# Tuning a nanobody against the strands of a small heat shock protein domain

The starting design is a nanobody that lies with its CDR2 loop along a strand of its target, an SHSP domain-containing protein from Pentapetalae. None of these binders has been made or tested, so structures and outcomes alike are computed.

Target sequence: MDVVESERNYVLTVEVPGVSSKDIRVEVSDQKLTVMGMRRAWKVSAFSNESIMSYHKREITQGPYQITWPLPTNVNKDRVSAEFVEGFLQIIVPKL

Starting nanobody: EVQLVESGGGLVQAGGSLRLSCVASGITIEDLSMAWYRQPPGNERDWVATISEILISYADSVKGRFTVSRDNAKNTLYLQMNSLEPEDTATYYCWDRNNDIWGQGTLVTVSS

Numbering runs sequentially along each chain, without an antibody scheme. The binder's Ile54, Ile56 and Tyr58 pair backbone to backbone with target Val26 and Val28. Binder Tyr37, Trp47 and Arg97 gather around target Asp78, while binder Asp60 and Lys63 form salt bridges with target Lys77 and Asp30, respectively.

Each variant mutates the working design, the best nanobody so far, and is compared with it. Mutations carry forward only when the variant comes out ahead.

## 1. E53M, I56L and Y58L

Q: Binder Glu53 hydrogen-bonds to target Ser21, while binder Ile56 and Tyr58 pair with the target strand. What do methionine and two leucines do here?

A: The prediction is about unchanged. The variant has no reliably modelled position on the target, so its contacts are unknown.

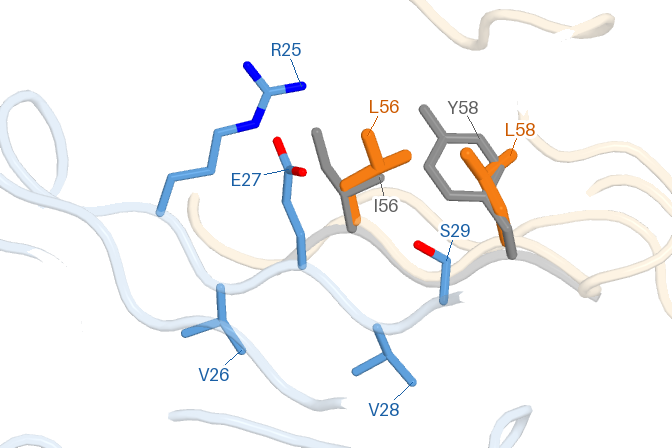
I56L and Y58L beside target Arg25 through Ser29, with old side chains gray, new ones orange and target residues blue. Only one of the repeated predictions is pictured each time, with dashes for its possible hydrogen bonds; the text follows the consensus of the predictions, so the two can differ.

## 2. E53S

Q: What if the binder's Glu53, resting against target Ser21 and hydrogen-bonding to it, shrinks to serine?

A: The calculation disfavors it. No dependable structure emerges, though serine may be too short to reach the same surface.

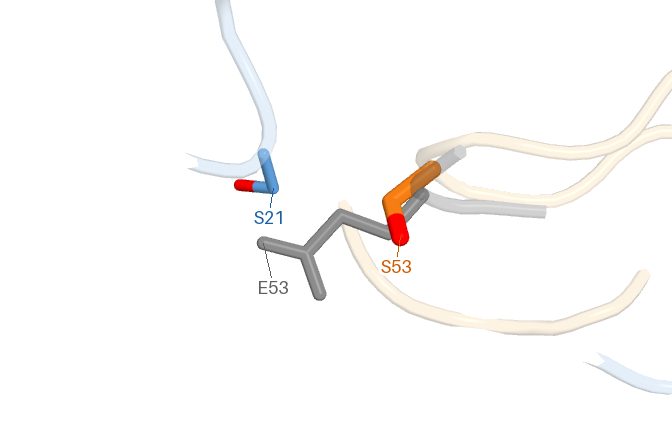
E53S near target Ser21.

## 3. S57N

Q: Binder Ser57 touches target Val28 and hydrogen-bonds to the backbone of target Lys77. How does asparagine compare?

A: It is expected to reduce affinity. Its placement is uncertain, but room beside target Val28 may be limited.

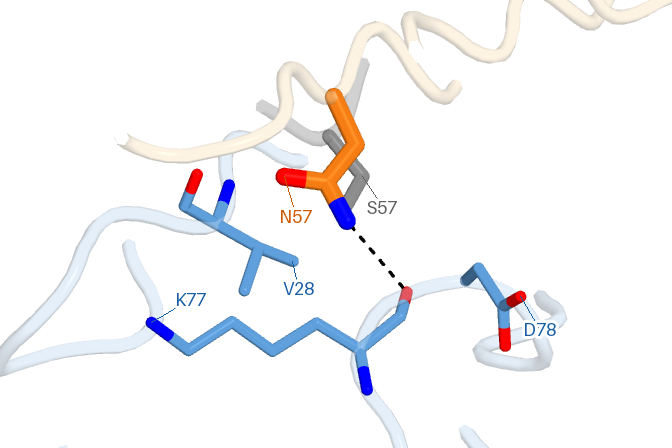
S57N with target Val28, Lys77 and Asp78.

## 4. L55V

Q: Binder Leu55 sits against target Val26, Val80 and Ser81. What happens with valine?

A: The variant comes out far ahead in the prediction and becomes the working design. Val55 keeps those neighbors and adds target Ala82. Binder Thr50 gains a hydrogen bond to target Asp78, and binder Ile54 now leans on target Val26. Compact, beta-branched valine suits strands and probably lets the surfaces settle together.

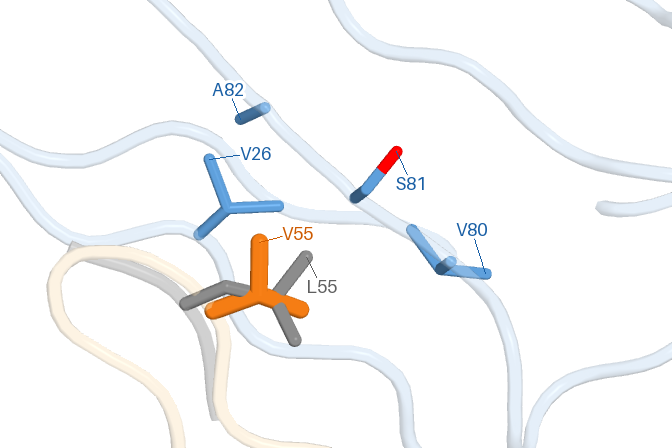
L55V among target Val26, Val80, Ser81 and Ala82.

## 5. I54Y, I56N and S57A

Q: Binder Ile54 covers a patch including target Ala82 and Phe84, Ile56 touches target Arg25, and Ser57 contacts target Val28 and Lys77. What follows from changing all three?

A: The combination is predicted to boost binding and is carried forward. Tyr54 reaches target Glu83, and Ala57 retains target Val28 without the bond to Lys77. Target Arg25 now hydrogen-bonds to binder Asn56 and the backbones of binder Ser52, Glu53 and Val55. That network may outweigh the lost Glu53 bond to target Ser21, although no single mutation can take the credit.

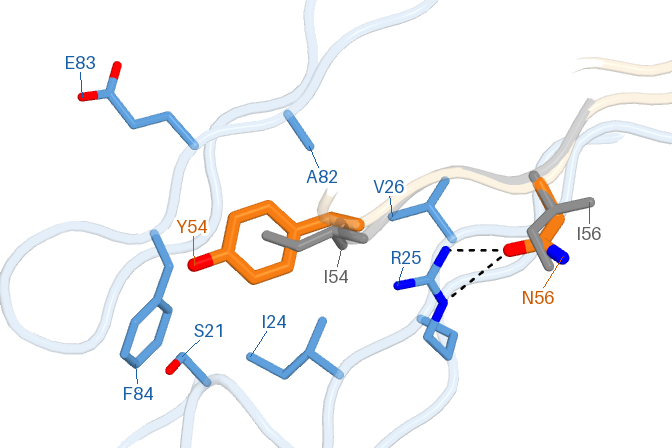
I54Y and I56N with target Ser21, Arg25, Ala82, Glu83 and Phe84.

## 6. Y54I, V55L and N56I

Q: Binder Tyr54 lies on target Ala82 through Phe84, Val55 on target Val26, Val80 and Ser81, and Asn56 bonds to target Arg25. What if all three revert?

A: The variant scores far below the working design. Ile56 touches target Arg25 without a hydrogen bond, Ile54 loses target Glu83, and Leu55 loses target Ser81. Binder Trp47 and Thr50 also give up their bonds to target Asp78, suggesting a wider shift in fit.

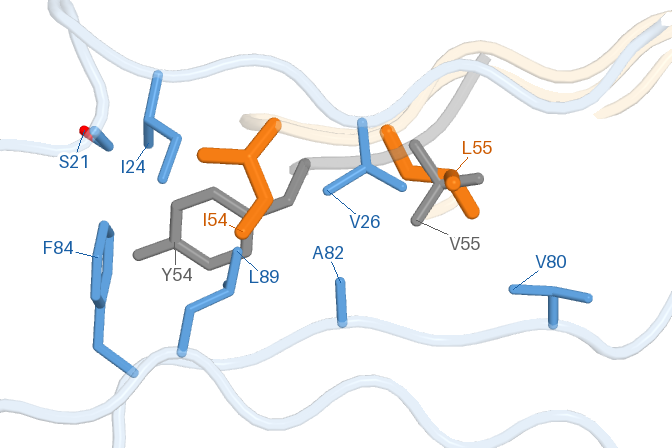
Y54I and V55L with target Ser21, Val26, Val80, Ala82 and Phe84.

## 7. E53Y, Y58D and N98Y

Q: Binder Glu53 and Tyr58 bond through their backbones to target Arg25 and Val28, while binder Asn98 makes no lasting contact. Do these side chains matter?

A: The calculation finds little difference. Both backbone links survive, and Tyr98 stays unengaged. Asp58 adds a hydrogen bond to target Ser29 and a salt bridge to target Lys77, but binder Lys63 loses its bridge to target Asp30, perhaps cancelling the gain.

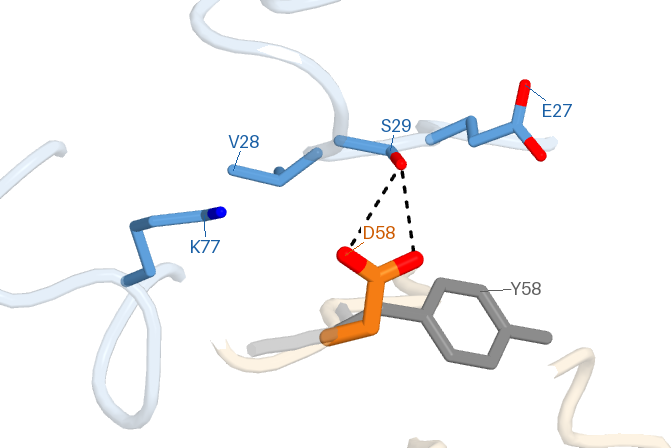
Y58D with target Glu27, Val28, Ser29 and Lys77.

## 8. S52N, E53V and N56G

Q: Binder Ser52, Glu53 and Asn56 all hydrogen-bond to target Arg25. How do asparagine, valine and glycine fare?

A: They come out behind in the prediction. Asn52 finds the backbone of target Val80 and Gly56 maintains strand pairing, but these positions and binder Val55 all lose their bonds to target Arg25, the likely cost.

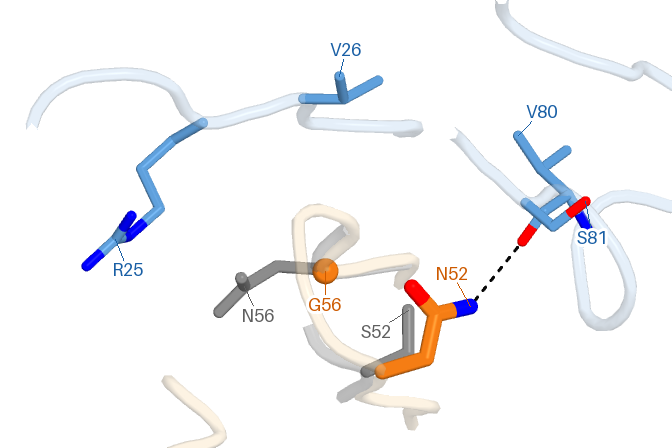
N56G and S52N with target Arg25, Val26, Val80 and Ser81.

## 9. E53Y

Q: Binder Glu53 holds target Arg25 through its backbone. What does tyrosine alone change?

A: Predicted affinity stays about level. Tyr53 makes the same bond, which presumably depends little on which of these side chains is present.

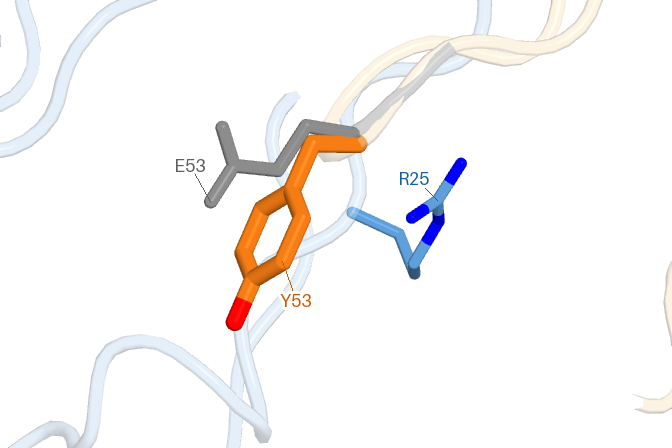
E53Y beside target Arg25.

## 10. Y58D

Q: Binder Tyr58 pairs with the backbone of target Val28. What does aspartate do by itself?

A: It roughly ties the working design in the calculation. Asp58 again engages target Ser29 and Lys77 while binder Lys63 releases target Asp30, apparently an even trade.

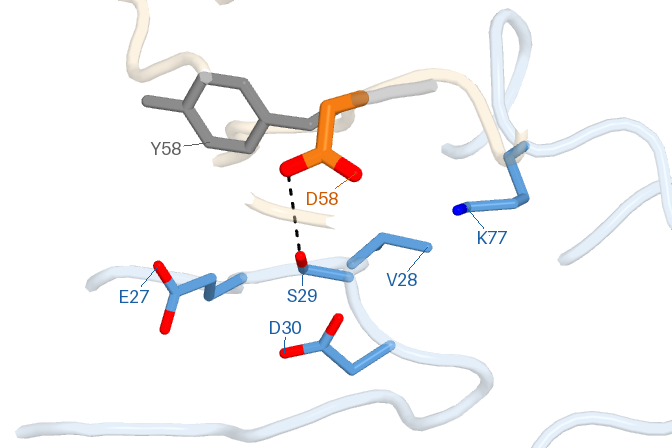
Y58D with target Glu27 through Asp30 and Lys77.

## 11. V55L, N56G and R97T

Q: Binder Val55 nestles against target Val26 and Val80, Asn56 bonds to target Arg25, and Arg97 forms a salt bridge with target Asp78. What comes of replacing them together?

A: Binding is predicted to diminish sharply, and no trustworthy arrangement is found. Disturbed packing and lost polar bonds could both contribute.

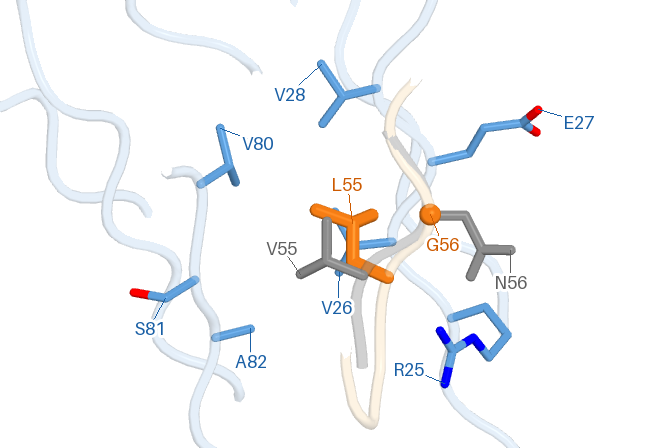
V55L and N56G laid onto the working design's pose, near target Arg25, Val26, Val28 and Val80.

## 12. R97A

Q: Binder Arg97 bonds to target Asp78 but also touches the like-charged target Arg79. Which way does alanine tip the balance?

A: The calculation strongly disfavors it. Ala97 makes no steady contact, and binder Trp47 and Thr50 lose their hydrogen bonds to target Asp78. Arginine appears to support this whole cluster, outweighing any repulsion.

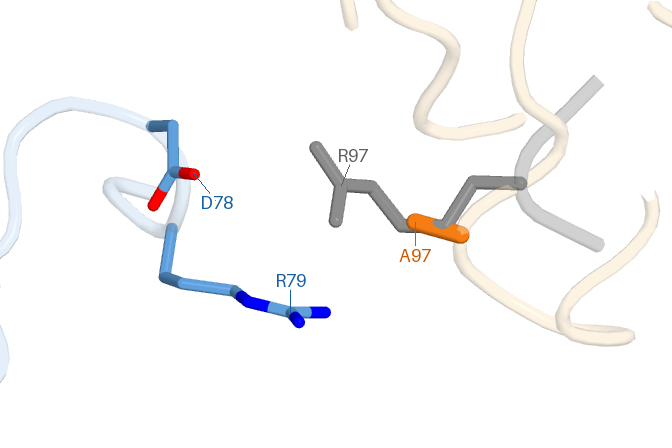
R97A with target Asp78 and Arg79.

## 13. S33T, E53Y and Y58D

Q: Binder Ser33, in CDR1, has no stable target contact, while binder Glu53 and Tyr58 make backbone bonds to target Arg25 and Val28. How does this trio of mutations do?

A: It scores above the working design and takes its place. Thr33 stays off the target, Tyr53 keeps its backbone bond, and Asp58 hydrogen-bonds to target Ser29 and Lys77. Binder Tyr37 and Lys63 lose their links to target Asp78 and Asp30. The contacts do not explain the gain: E53Y and Y58D are each neutral alone, and S33T has no separate test.

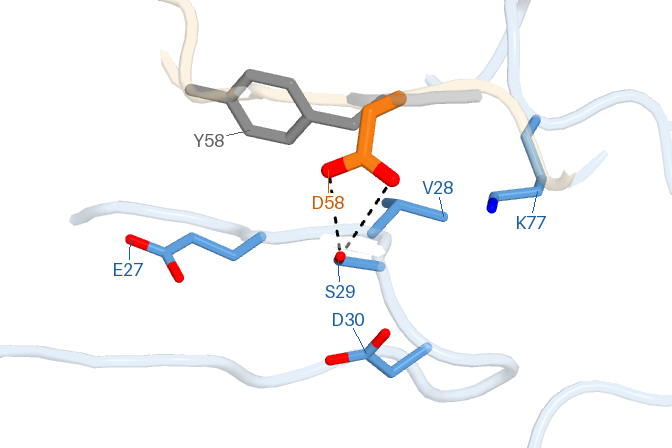
Y58D alongside target Val28, Ser29, Asp30 and Lys77.

## 14. Y54F, V55K and R97K

Q: Binder Tyr54 spans target Ser21, Ile24 and Ala82 through Phe84, Val55 meets target Val26 and Val80, and Arg97 holds target Asp78. What about phenylalanine and two lysines?

A: A large drop in affinity is expected. The binding geometry is unresolved, but placing Lys55's charge among the target's valines is a plausible cause.

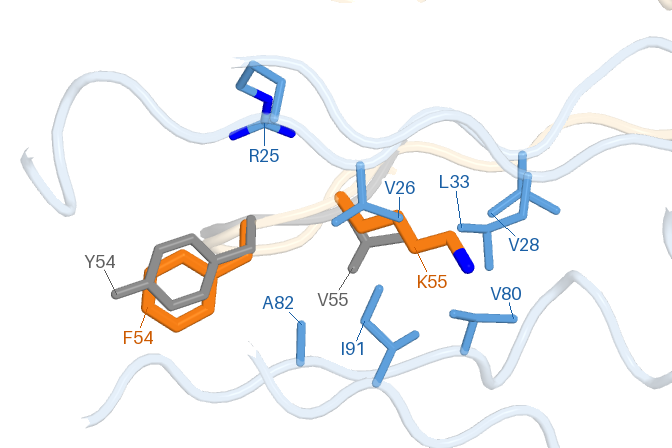
Y54F and V55K overlaid on the working design's pose, with target Val26, Val28, Leu33, Val80 and Ile91.

## 15. N56G

Q: Binder Asn56 pairs with target Val26 and Val28 and offers its side chain to target Arg25. What if only the backbone remains?

A: The variant falls far behind in the prediction, with no convincing placement. Glycine lacks the side-chain amide and adds flexibility, either of which could loosen the paired strand.

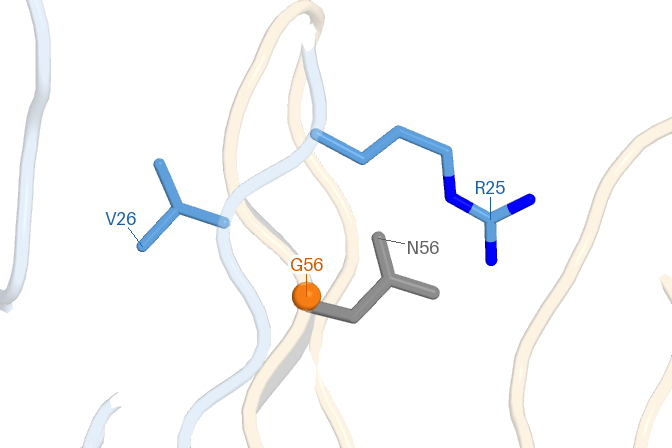
N56G beside target Arg25 and Val26.

## 16. Y53E, Y54M and V55D

Q: The backbones of binder Tyr53, Tyr54 and Val55 bond to target Arg25, and the latter two residues cover largely nonpolar surface. How are glutamate, methionine and aspartate received?

A: They are heavily disfavored by the calculation, and their contacts cannot be assigned. Glu53 is tolerated in earlier designs, so suspicion falls on burying Asp55 or losing the ring at position 54.

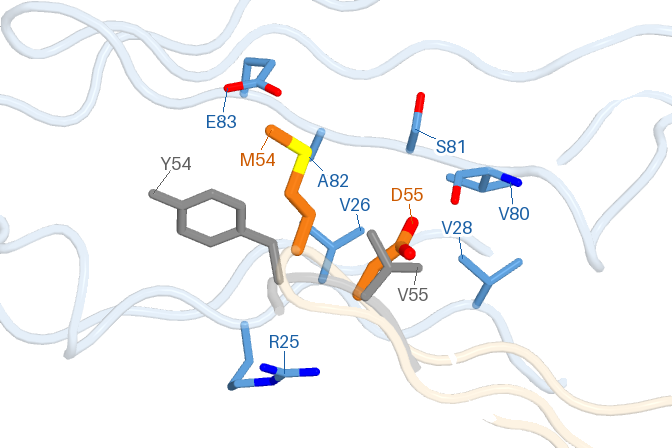
Y54M and V55D placed on the working design's pose, near target Arg25, Val26, Val80 and Ala82.

## 17. T50N, Y54W and A57Y

Q: Binder Thr50 bonds to target Asp78, Tyr54 lies against target Phe84 and its neighbors, and Ala57 touches target Val28. What do asparagine and two larger aromatics bring?

A: The set is expected to reduce affinity greatly. Without a reliable structure, crowding at binder positions 54 and 57 is only a reasonable guess.

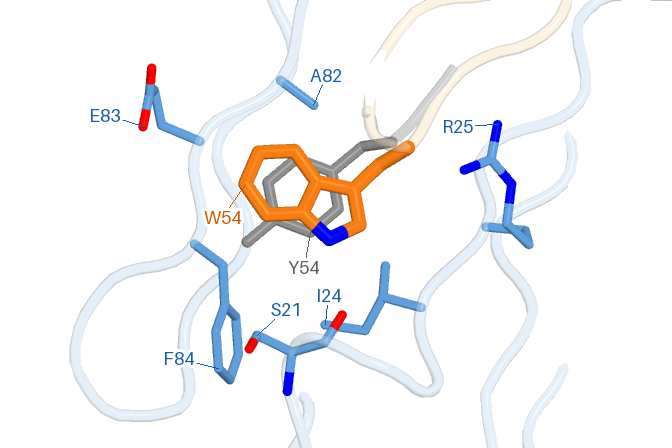
Y54W superimposed on the working design's pose, with target Ser21, Ile24, Arg25 and Ala82 through Phe84.

## 18. Y54L, N56Q and A57S

Q: Binder Tyr54 and Asn56 both bond to target Arg25, and binder Ala57 rests on target Val28. How do leucine, glutamine and serine compare?

A: The variant scores below the working design. Ser57 regains the backbone of target Lys77, but Leu54 no longer reaches target Ile24 or Glu83, and the hydrogen bonds around target Arg25 disappear. Glutamine may be too long to stand in for asparagine, though its effect is not isolated.

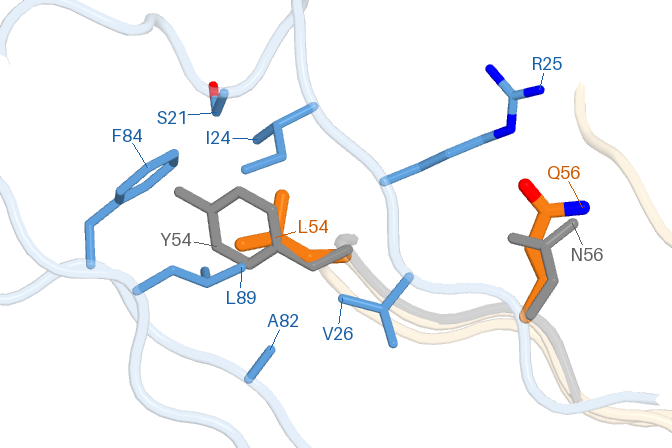
Y54L and N56Q with target Ser21, Ile24, Arg25, Ala82 and Phe84.

## 19. A57L, D58N and R97N

Q: Binder Ala57 contacts target Val28, Asp58 target Ser29 and Lys77, and Arg97 target Asp78. What happens with leucine and two asparagines?

A: These mutations are predicted to diminish binding severely. The complex cannot be modelled with confidence, but extra bulk at position 57 and removal of the arginine both echo earlier setbacks.

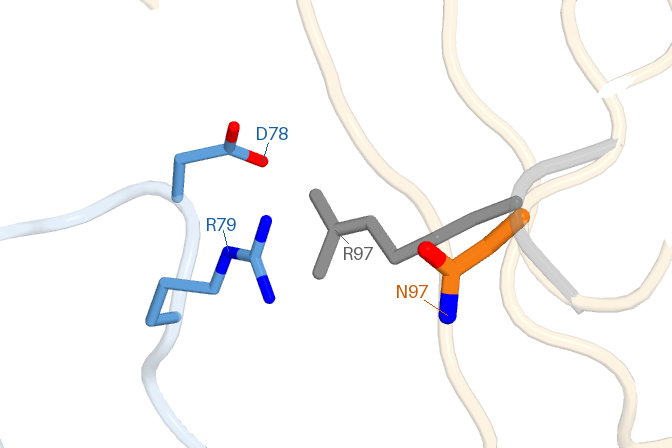
R97N mapped onto the working design's pose, beside target Asp78 and Arg79.

## What this target wants from a binder

The best design overall is variant 13, carrying S33T, E53Y, I54Y, L55V, I56N, S57A and Y58D. It comes out far ahead of the start in the prediction, with a confidently modelled interface.

Final nanobody: EVQLVESGGGLVQAGGSLRLSCVASGITIEDLTMAWYRQPPGNERDWVATISYYVNADADSVKGRFTVSRDNAKNTLYLQMNSLEPEDTATYYCWDRNNDIWGQGTLVTVSS

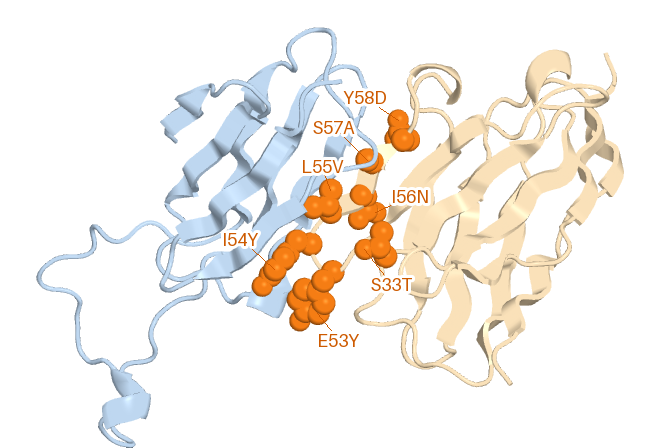
The final complex, with the target pale blue, the binder pale orange and side chains that differ from the start as orange spheres.

The predictions favor a CDR2 strand whose positions 54, 56 and 58 pair with the backbones of target Val26 and Val28. Along it, binder position 55 does best with a compact hydrophobic valine against target Val26 and Val80, and position 56 with an asparagine that joins nearby backbone groups in holding target Arg25. Tyrosine at 54, spread over target Ala82 through Phe84, and a small alanine at 57 are also favored, though only shown in combination. Binder position 53 accepts glutamate or tyrosine, and 58 tyrosine or aspartate.

Beyond the strand, the calculation favors keeping binder Arg97 on target Asp78, supported by binder Trp47 and Thr50. It argues against leucine at 55, glycine at 56, asparagine at 57 and loss of Arg97. Variants with several mutations also suggest avoiding charge at 55 and bulky side chains at 57.